# Mutational analysis of a minibinder against DnaC

The target was DNA replication protein DnaC from an uncultured Blautia sp.

Target sequence: MVYDTAGHIFAQFEQQKFTREEEADDHVERVLNCDLLILDDLGSEMTTSFVQSALYQIVNTRQMERRSTIISTNLTPGELARRYTPQIASRIEGEYTLLPFAGEDIRKLKKERARGN

Starting binder sequence: SSRSRSRPPLAPLVYNPDGNSAGVRAILEVAASLADDPEEVLRALAEASEEKQRDGLSEAEVRRRIRRRLLQ

The predicted pose of the binder on its target:
């Protein structure tokens, strides 16, 4: 199992590309190949074309290998498509099950947005 | 029926519209710490999400429900 923030995961993928550090290589291998990945807080990091490519690699590789992945995010599906590309959003929408977990703010829960699926 | 019966290894997208990442992290940490099986984690999260939406559970109640399922 790997449990880490999206930003740290993407930083490790970037380090692997530009350095040959054994720690970065090991972390990247675990992210792609562990039985359960928890990619936490997607959307809190700075989005670059590299981040988009890294996320697509993670999602695509793990789905092809039938490995379990949990992605947590504050982003709506539309925001995911704008932030990370239509291809990533389409893959997530087709292969992921949305599990809404509202925060602790009861007023937001009572208000319930129209898209509360 | 609900979508809580998603097929493993289908990956759940945990959506937190309120932006409370600490609360969602606490839920994920409980689930991850108590299960060795990815399928058990996914099922526990799916059931707790459904119960939270249906019954208006607090975050603490969600964590207790997950803990109860995984310790049985």
């Amino acid at each position: 199992m790997v449990y880490d923030t999206a930003g740290h995961i993407f930083a490790q993928f970037e380090q692997q590309k530009f350095t040959r550090e054994e720690e970065a290589d090991d972390h990247v291998e675990r992210v792609l190949n562990c039985d359960l990945l928890i990619l936490d807080d997607l959307g809190s990091e700075m989005t670059t074309s590299f981040v988009q490519s890294a996320l697509y690699q993670i999602v695509n590789t793990r789905q092809m290998e039938r490995r379990s992945t949990i992605i947590s995010t504050n982003l709506t599906p539309g925001e995911l498509a704008r932030r990370y590309t239509p291809q990533i959003a389409s893959r997530i929408e087709g292969e992921y099950t949305l599990l809404p977990f509202a925060g602790e703010d009861i007023r937001k829960l009572k208000k319930e947005r129209a898209r509360g699926n | 029926s609900s979508r809580s019966r998603s097929r493993p290894p289908l990956a759940p997208l945990v959506y937190n519209p309120d932006g409370n990442s600490a609360g969602v992290r606490a839920i994920l940490e409980v689930a991850a710490s108590l299960a060795d099986d990815p399928e058990e984690v996914l099922r526990a999260l799916a059931e707790a999400s459904e119960e939270k939406q249906r019954d208006g559970l607090s975050e603490a109640e969600v964590r207790r429900r997950i803990r109860r399922r995984l310790l049985q």

All structures and binding outcomes described here were predicted by computation, and none was measured experimentally.

## 1. L10I

In the starting binder, the first reference, loop residue L10 had no persistent target contact. L10I was predicted to leave binding essentially unchanged and was not retained. I10 only grazed target T97, so exchanging these similar hydrophobic side chains probably mattered little.

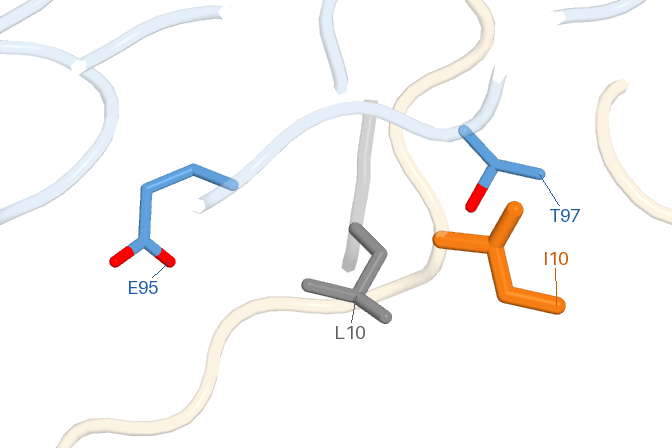
L10I near target E95 and T97, with the old side chain gray, the new one orange and target residues blue. The close-ups each come from a single predicted structure, whose polar contacts are dashed; the description keeps to bonds found in a majority of the models.

## 2. Q53L

Q53, in binder helix 2, packed against target P100. Q53L was expected to enhance affinity and became the reference. L53 kept that contact, and binder K52 gained a hydrogen bond to the target F101 backbone. Leucine may have suited the nonpolar proline ring better than a polar amide did.

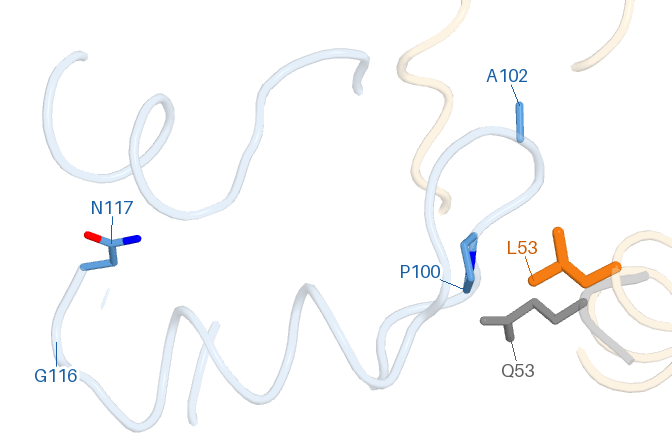
Q53L with target P100 and A102.

## 3. S6Q + V14Y

Binder loop residue S6 brushed target R66. V14, in the binder strand, formed backbone hydrogen bonds with target I71 and T73 and packed against S72 and F101. The double mutant was a far poorer predicted binder and was discarded. It could not be placed reliably on the target. Tyrosine may have been too bulky for the valine site, although S6Q could also have contributed.

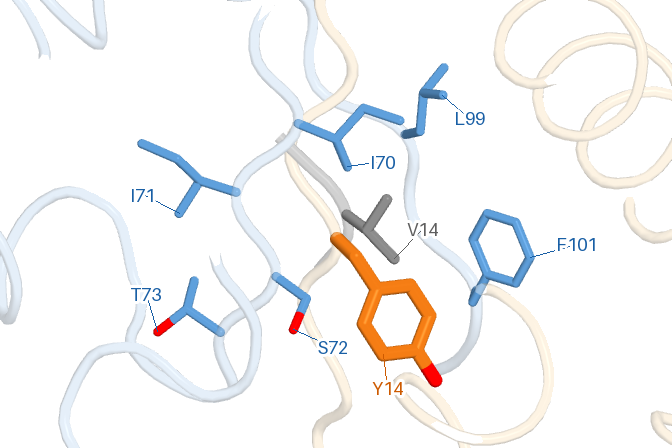
V14Y laid onto the earlier design's pose, with target I71, S72, T73 and F101.

## 4. V41W + K52R + E59S

In binder helix 2, V41 packed against target L36, while K52 lay against target F101 and bonded to its backbone. E59, in helix 3, just reached F101. Together, the mutations were predicted to diminish binding sharply and were dropped. No reliable complex emerged. Crowding by tryptophan was a plausible cause, but the individual effects could not be separated.

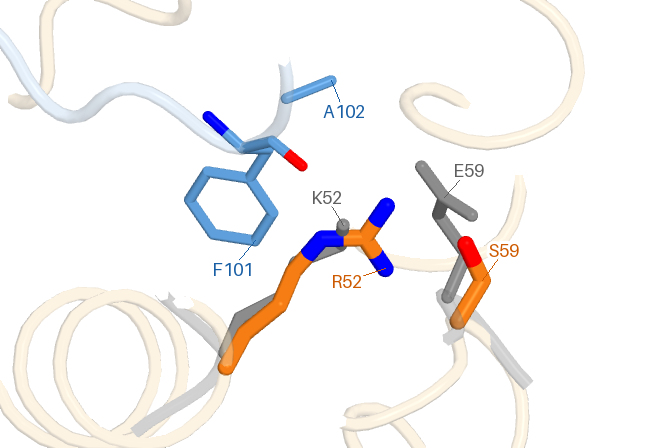
K52R and E59S laid onto the earlier design's pose, with target F101 and A102.

## 5. V14S

Binder V14 paired with the target strand at I71 and T73 and rested against S72 and F101. Serine here was expected to reduce affinity, so valine stayed. The binder shifted, leaving S14 in marginal contact with target N74 and A102, and binder P12 lost its contacts with target I70 and I71. The small, polar serine probably lacked valine's hydrophobic packing and preference for strands.

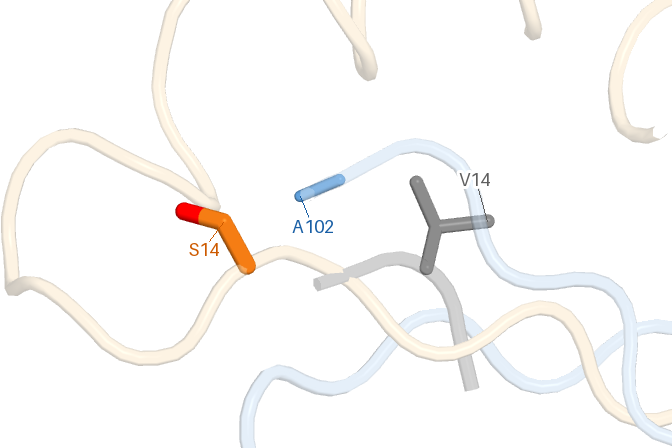
V14S near target A102, with the old binder laid onto the new pose.

## 6. D37H

D37, in the loop before binder helix 2, made no lasting contact with the target. D37H was a poorer predicted binder and was not kept. H37 also stayed clear of the target, and binder D18 lost its packing against target A102. These contacts did not explain the result; aspartate may have stabilized the binder by capping the helix.

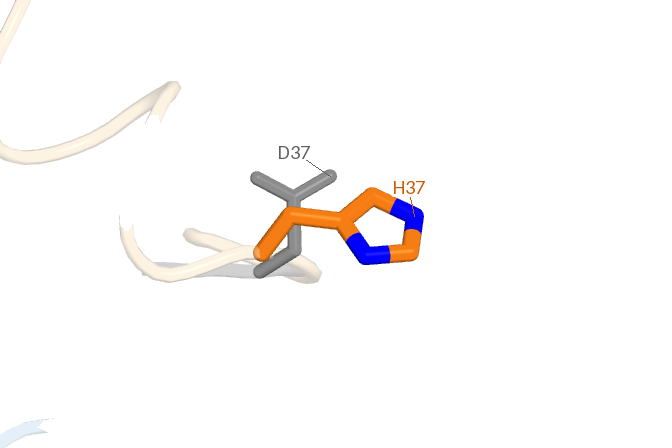
D37H, with no target residue close enough to be drawn.

## 7. K52N + L53F

In binder helix 2, K52 packed against target F101 and bonded to its backbone, while L53 lay against target P100. The pair of mutations was expected to hurt binding and was set aside. F53 still packed on P100, but N52 only skimmed target P100, F101 and A102. The shorter asparagine may have lacked lysine's reach, although neither mutation was tested alone.

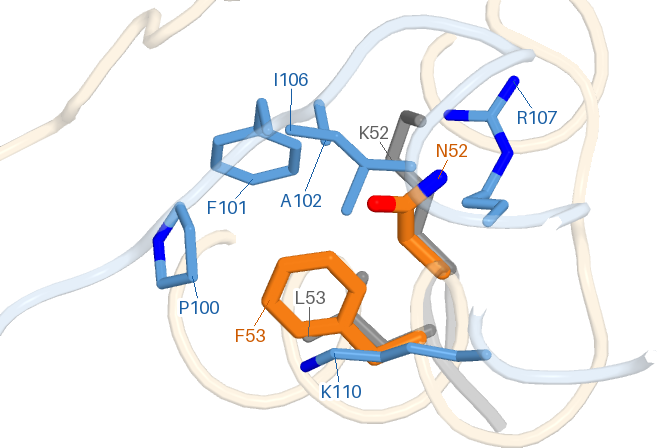
K52N and L53F with target P100, F101 and A102, the old binder laid onto the new pose.

## 8. P12A

P12, in the binder strand, packed against target I70 and L99 and formed a backbone hydrogen bond with I71. P12A was predicted to boost binding and was carried forward. A12 gave up the I70 contact, kept those with I71 and L99, and added a backbone hydrogen bond with target T69. Proline has no backbone NH, so alanine probably allowed the pairing between strands to extend.

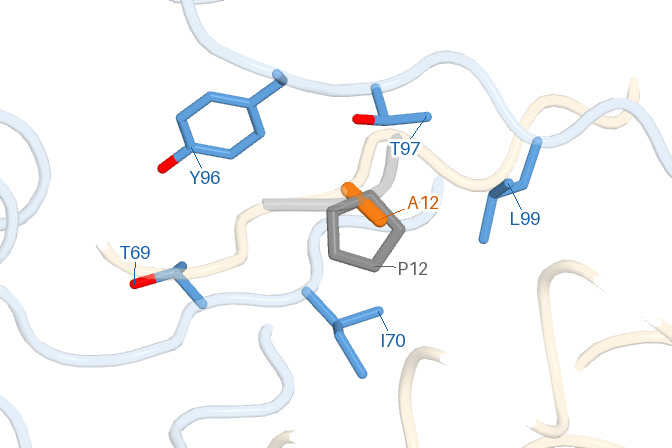
P12A with target T69, I70 and L99.

## 9. D18N

Binder loop residue D18 sat close to the likewise negative target D105. No appreciable change in affinity was expected from D18N, and the reference stood. N18 packed against D105 and hydrogen-bonded to it. Although this removed a charge repulsion, such interactions may have carried little weight in a loop that was probably exposed to water.

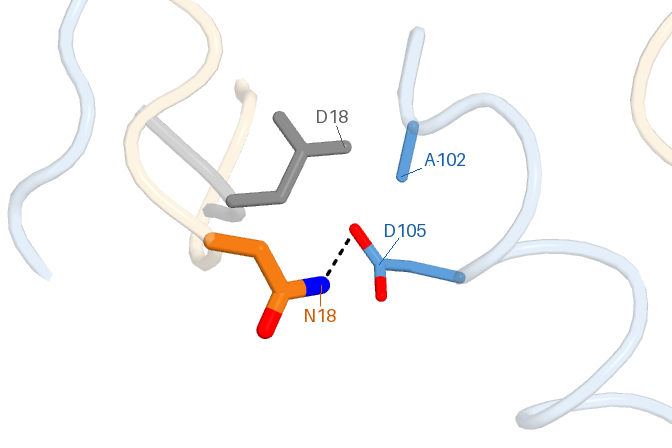
D18N with target A102 and D105.

## 10. V14E

In the current reference, binder V14 packed against target S72, L99 and F101 while its backbone paired with I71 and T73. V14E was expected to reduce affinity greatly and was rejected. E14 preserved the pairing and hydrogen-bonded to S72, but neighboring binder Y15 lost its backbone bonds to target L99 and F101. Burying a charge here was probably costly. With the serine and tyrosine variants, this suggested a preference for a compact hydrophobic residue.

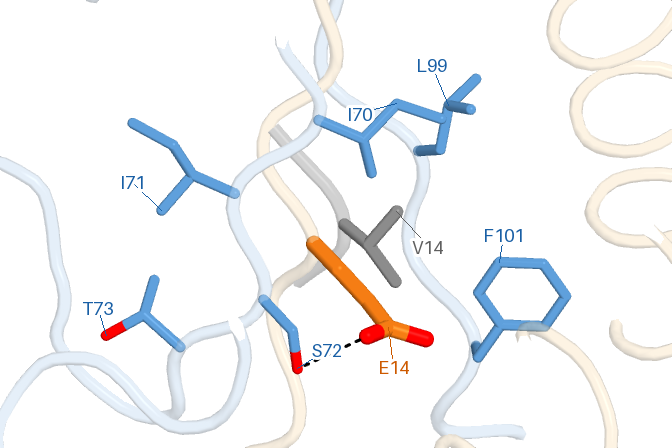
V14E with target I71, S72, T73, L99 and F101.

## 11. Y15D

Y15, in the binder strand, packed against target L75, L98 and P100 and formed backbone hydrogen bonds with L99 and F101. Y15D was neither a better nor a poorer predicted binder, and tyrosine was retained. D15 touched P100 and hydrogen-bonded to the target backbone at F101 and A102. These polar contacts may have offset the lost aromatic packing.

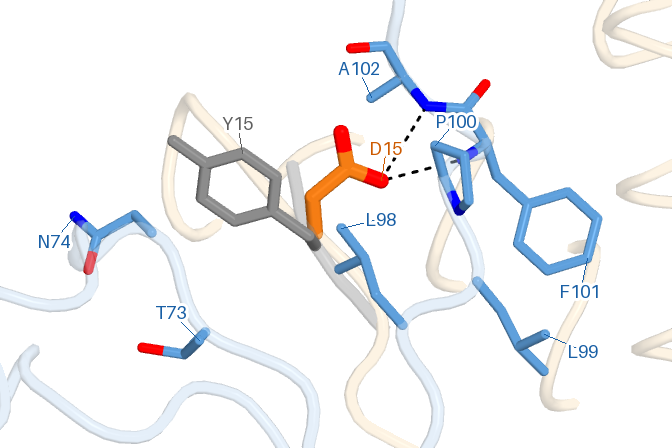
Y15D with target L98, P100, F101 and A102.

## 12. L45E

L45, in binder helix 2, lightly touched target I70, L99 and F101. Glutamate at this position was predicted to diminish binding severely and was not adopted. E45 made no stable target contact, the binder moved, and the salt bridge from binder R25 to target D40 disappeared. Leucine probably completed a hydrophobic cluster that accommodated charge poorly.

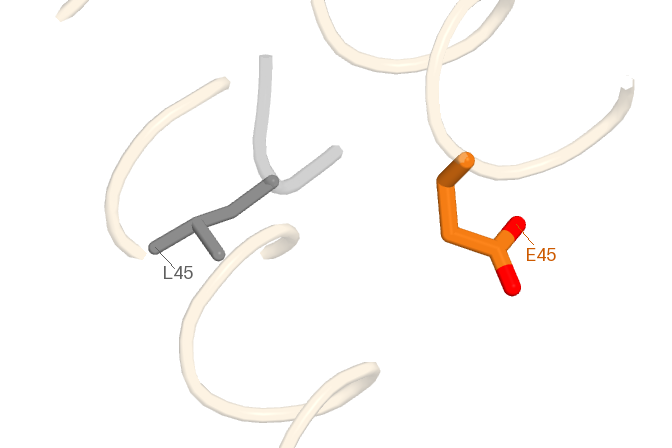
L45E with the old binder laid onto the new pose and no target residue close enough to be drawn.

## 13. L10R + S21T

Binder L10 now formed a backbone hydrogen bond with target T69, and S21, in helix 1, grazed target D41. The double mutant was a better predicted binder and became the reference. R10 kept the backbone bond and packed against target R66 and R67, despite their positive charges, while T21 packed against D41. Added packing at either site may have outweighed the repulsion, but neither mutation was isolated.

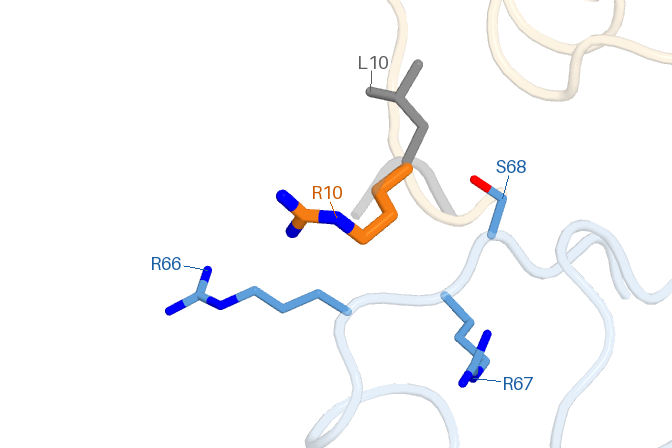
L10R with target R66, R67 and S68.

## 14. V24L + A48L + E59Y

Binder V24, in helix 1, made slight contact with target S72 and F101, and A48, in helix 2, with F101. E59, in helix 3, had no consistent target contact. This combination was expected to help binding and was carried forward. The leucines still touched the target only lightly, whereas Y59 hydrogen-bonded to the F101 backbone. Elsewhere, binder L28 gained packing against target I38. The new bond, tighter packing within the binder, or both may have been responsible.

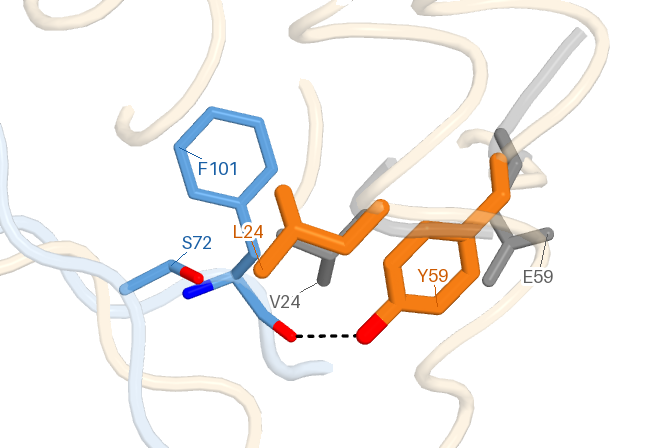
V24L and E59Y with target S72 and F101.

## 15. A11L + Y15T + R25H

In the binder strand, A11 packed against target Y96 and paired with T97, while Y15 packed against target N74, L75, T76 and L98 and paired with L99 and F101. R25, in binder helix 1, formed salt bridges with target D40 and D41 and hydrogen-bonded to Y3. The triple mutant was a much poorer predicted binder and was discarded. The strand slipped out of register, with L11 pairing with target T73 and T15 with T69, and H25 lost steady contact. Loss of the salt bridges may have contributed, alongside the strand mutations.

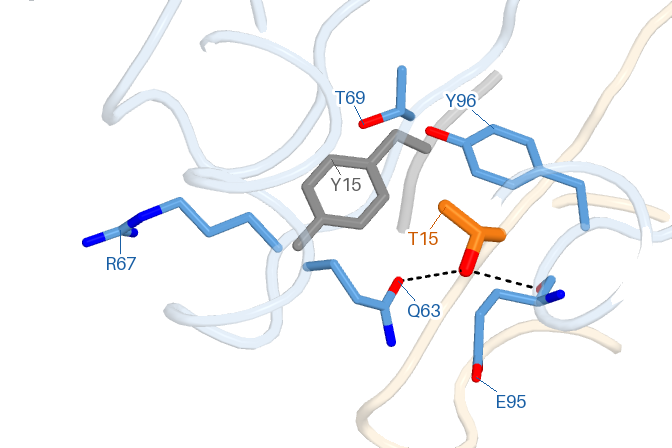
Y15T with target T69, E95 and Y96, the old binder laid onto the new pose.

## 16. Y15L + D37S + D55E

Binder Y15 lay against target N74, L75, T76 and L98. Binder D37 brushed target M1, and D55, in helix 2, made no regular contact. These mutations were predicted to have little net effect on binding and were not kept. L15 lost the tyrosine's packing but maintained backbone pairing with target L99 and F101, again suggesting that the ring was dispensable. S37 and E55 behaved like their predecessors, and serine, like aspartate, can cap a helix.

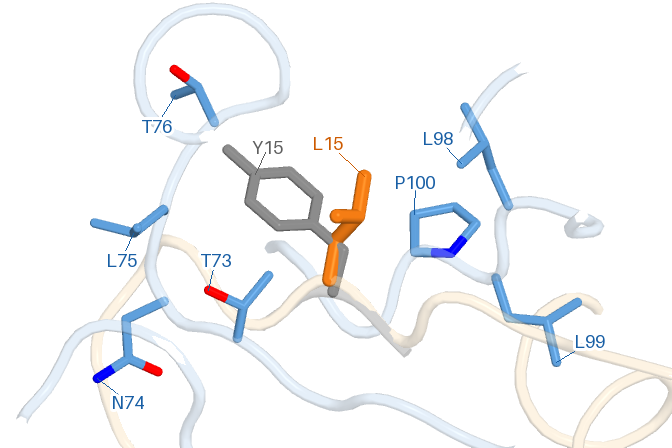
Y15L with target N74, L75, T76, L98 and L99.

## 17. R10S + Y15A + R25A

Binder R10 packed against target R66 and paired with T69, Y15 paired with target L99 and F101, and R25 bridged to target D40 and D41. Replacing them together was expected to hurt binding badly, and the reference was retained. The binder adopted a different pose, with S10 bonding to target T73, N74 and F101, A15 pairing with T69, and A25 grazing L99. As in variant 15, the strand lost its register when Y15 and R25 both changed. Because other replacements of Y15 were tolerated, suspicion fell on the loss of R25, which was never mutated alone.

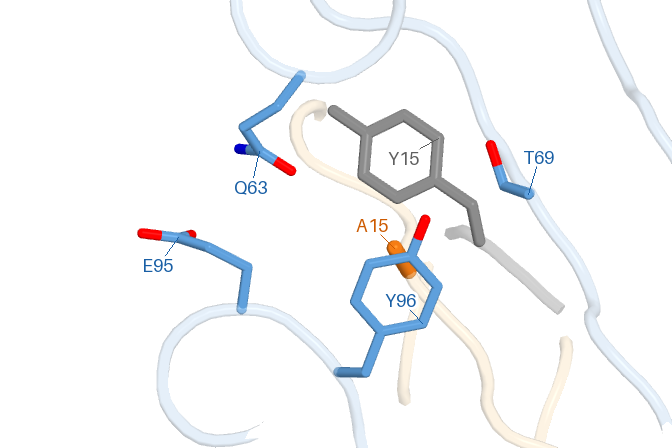
Y15A with target T69, E95 and Y96, the old binder laid onto the new pose.

## 18. A35F

Binder loop residue A35 packed against target M1. Predicted affinity was about the same with A35F, which was not retained. F35 made only glancing contact with M1, and small gains elsewhere came with small losses. The target's N terminus apparently offered no pocket for the ring.

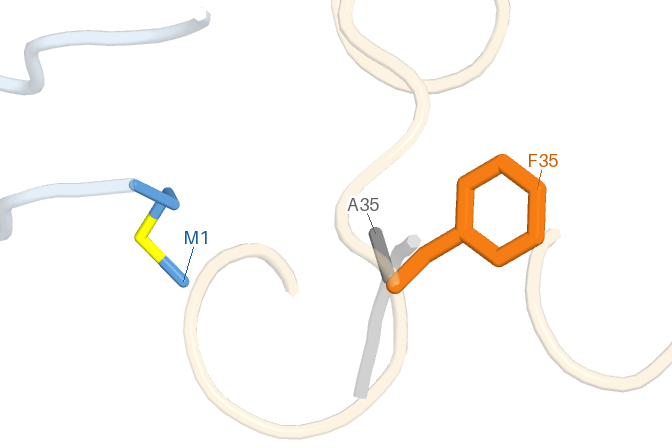
A35F with target M1.

## Final design and target preferences

Variant 14 was the best design overall, carrying L10R + P12A + S21T + V24L + A48L + Q53L + E59Y. It was a far better predicted binder than the starting design, with a confidently modelled interface.

Final binder sequence: SSRSRSRPPRAALVYNPDGNTAGLRAILEVAASLADDPEEVLRALAELSEEKLRDGLSYAEVRRRIRRRLLQ

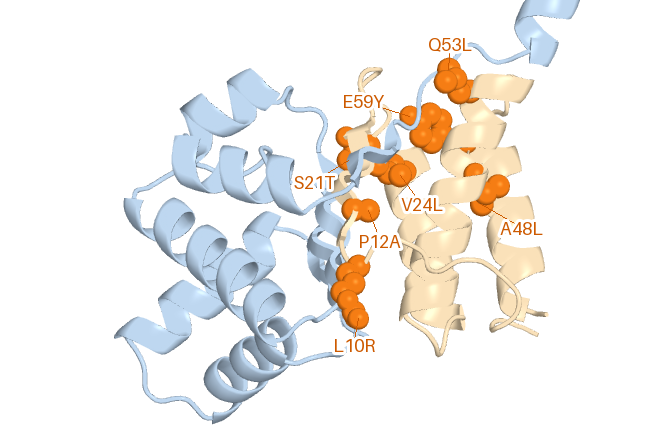
The final complex, with the target pale blue, the binder pale orange and side chains that differ from the start as orange spheres.

The predictions favored an interface built on backbone pairing of binder residues 10–16 with target T69, I71 and T73 on one side and T97, L99 and F101 on the other. Position 12 did better with alanine, which offered a backbone NH, than with proline. Position 14 favored compact, hydrophobic valine. L13, never mutated, packed into a largely nonpolar site including target I71, L80, I92, Y96 and L98, whereas position 15 accepted tyrosine, aspartate or leucine.

Around this strand, the models favored nonpolar helix surfaces, with binder V41 against target L36, L42 and L45 near target I70, and leucine at position 53, near target P100. Binder K52 and Y59 reached target F101, and R25 supplied a positive charge opposite target D40 and D41, although evidence for these residues came only from combined mutations.

The predictions argued against negative charge at binder positions 14 and 45, serine at 14 and histidine at 37. Less directly, they cautioned against large aromatic residues at 14 or 41 and against removing R25.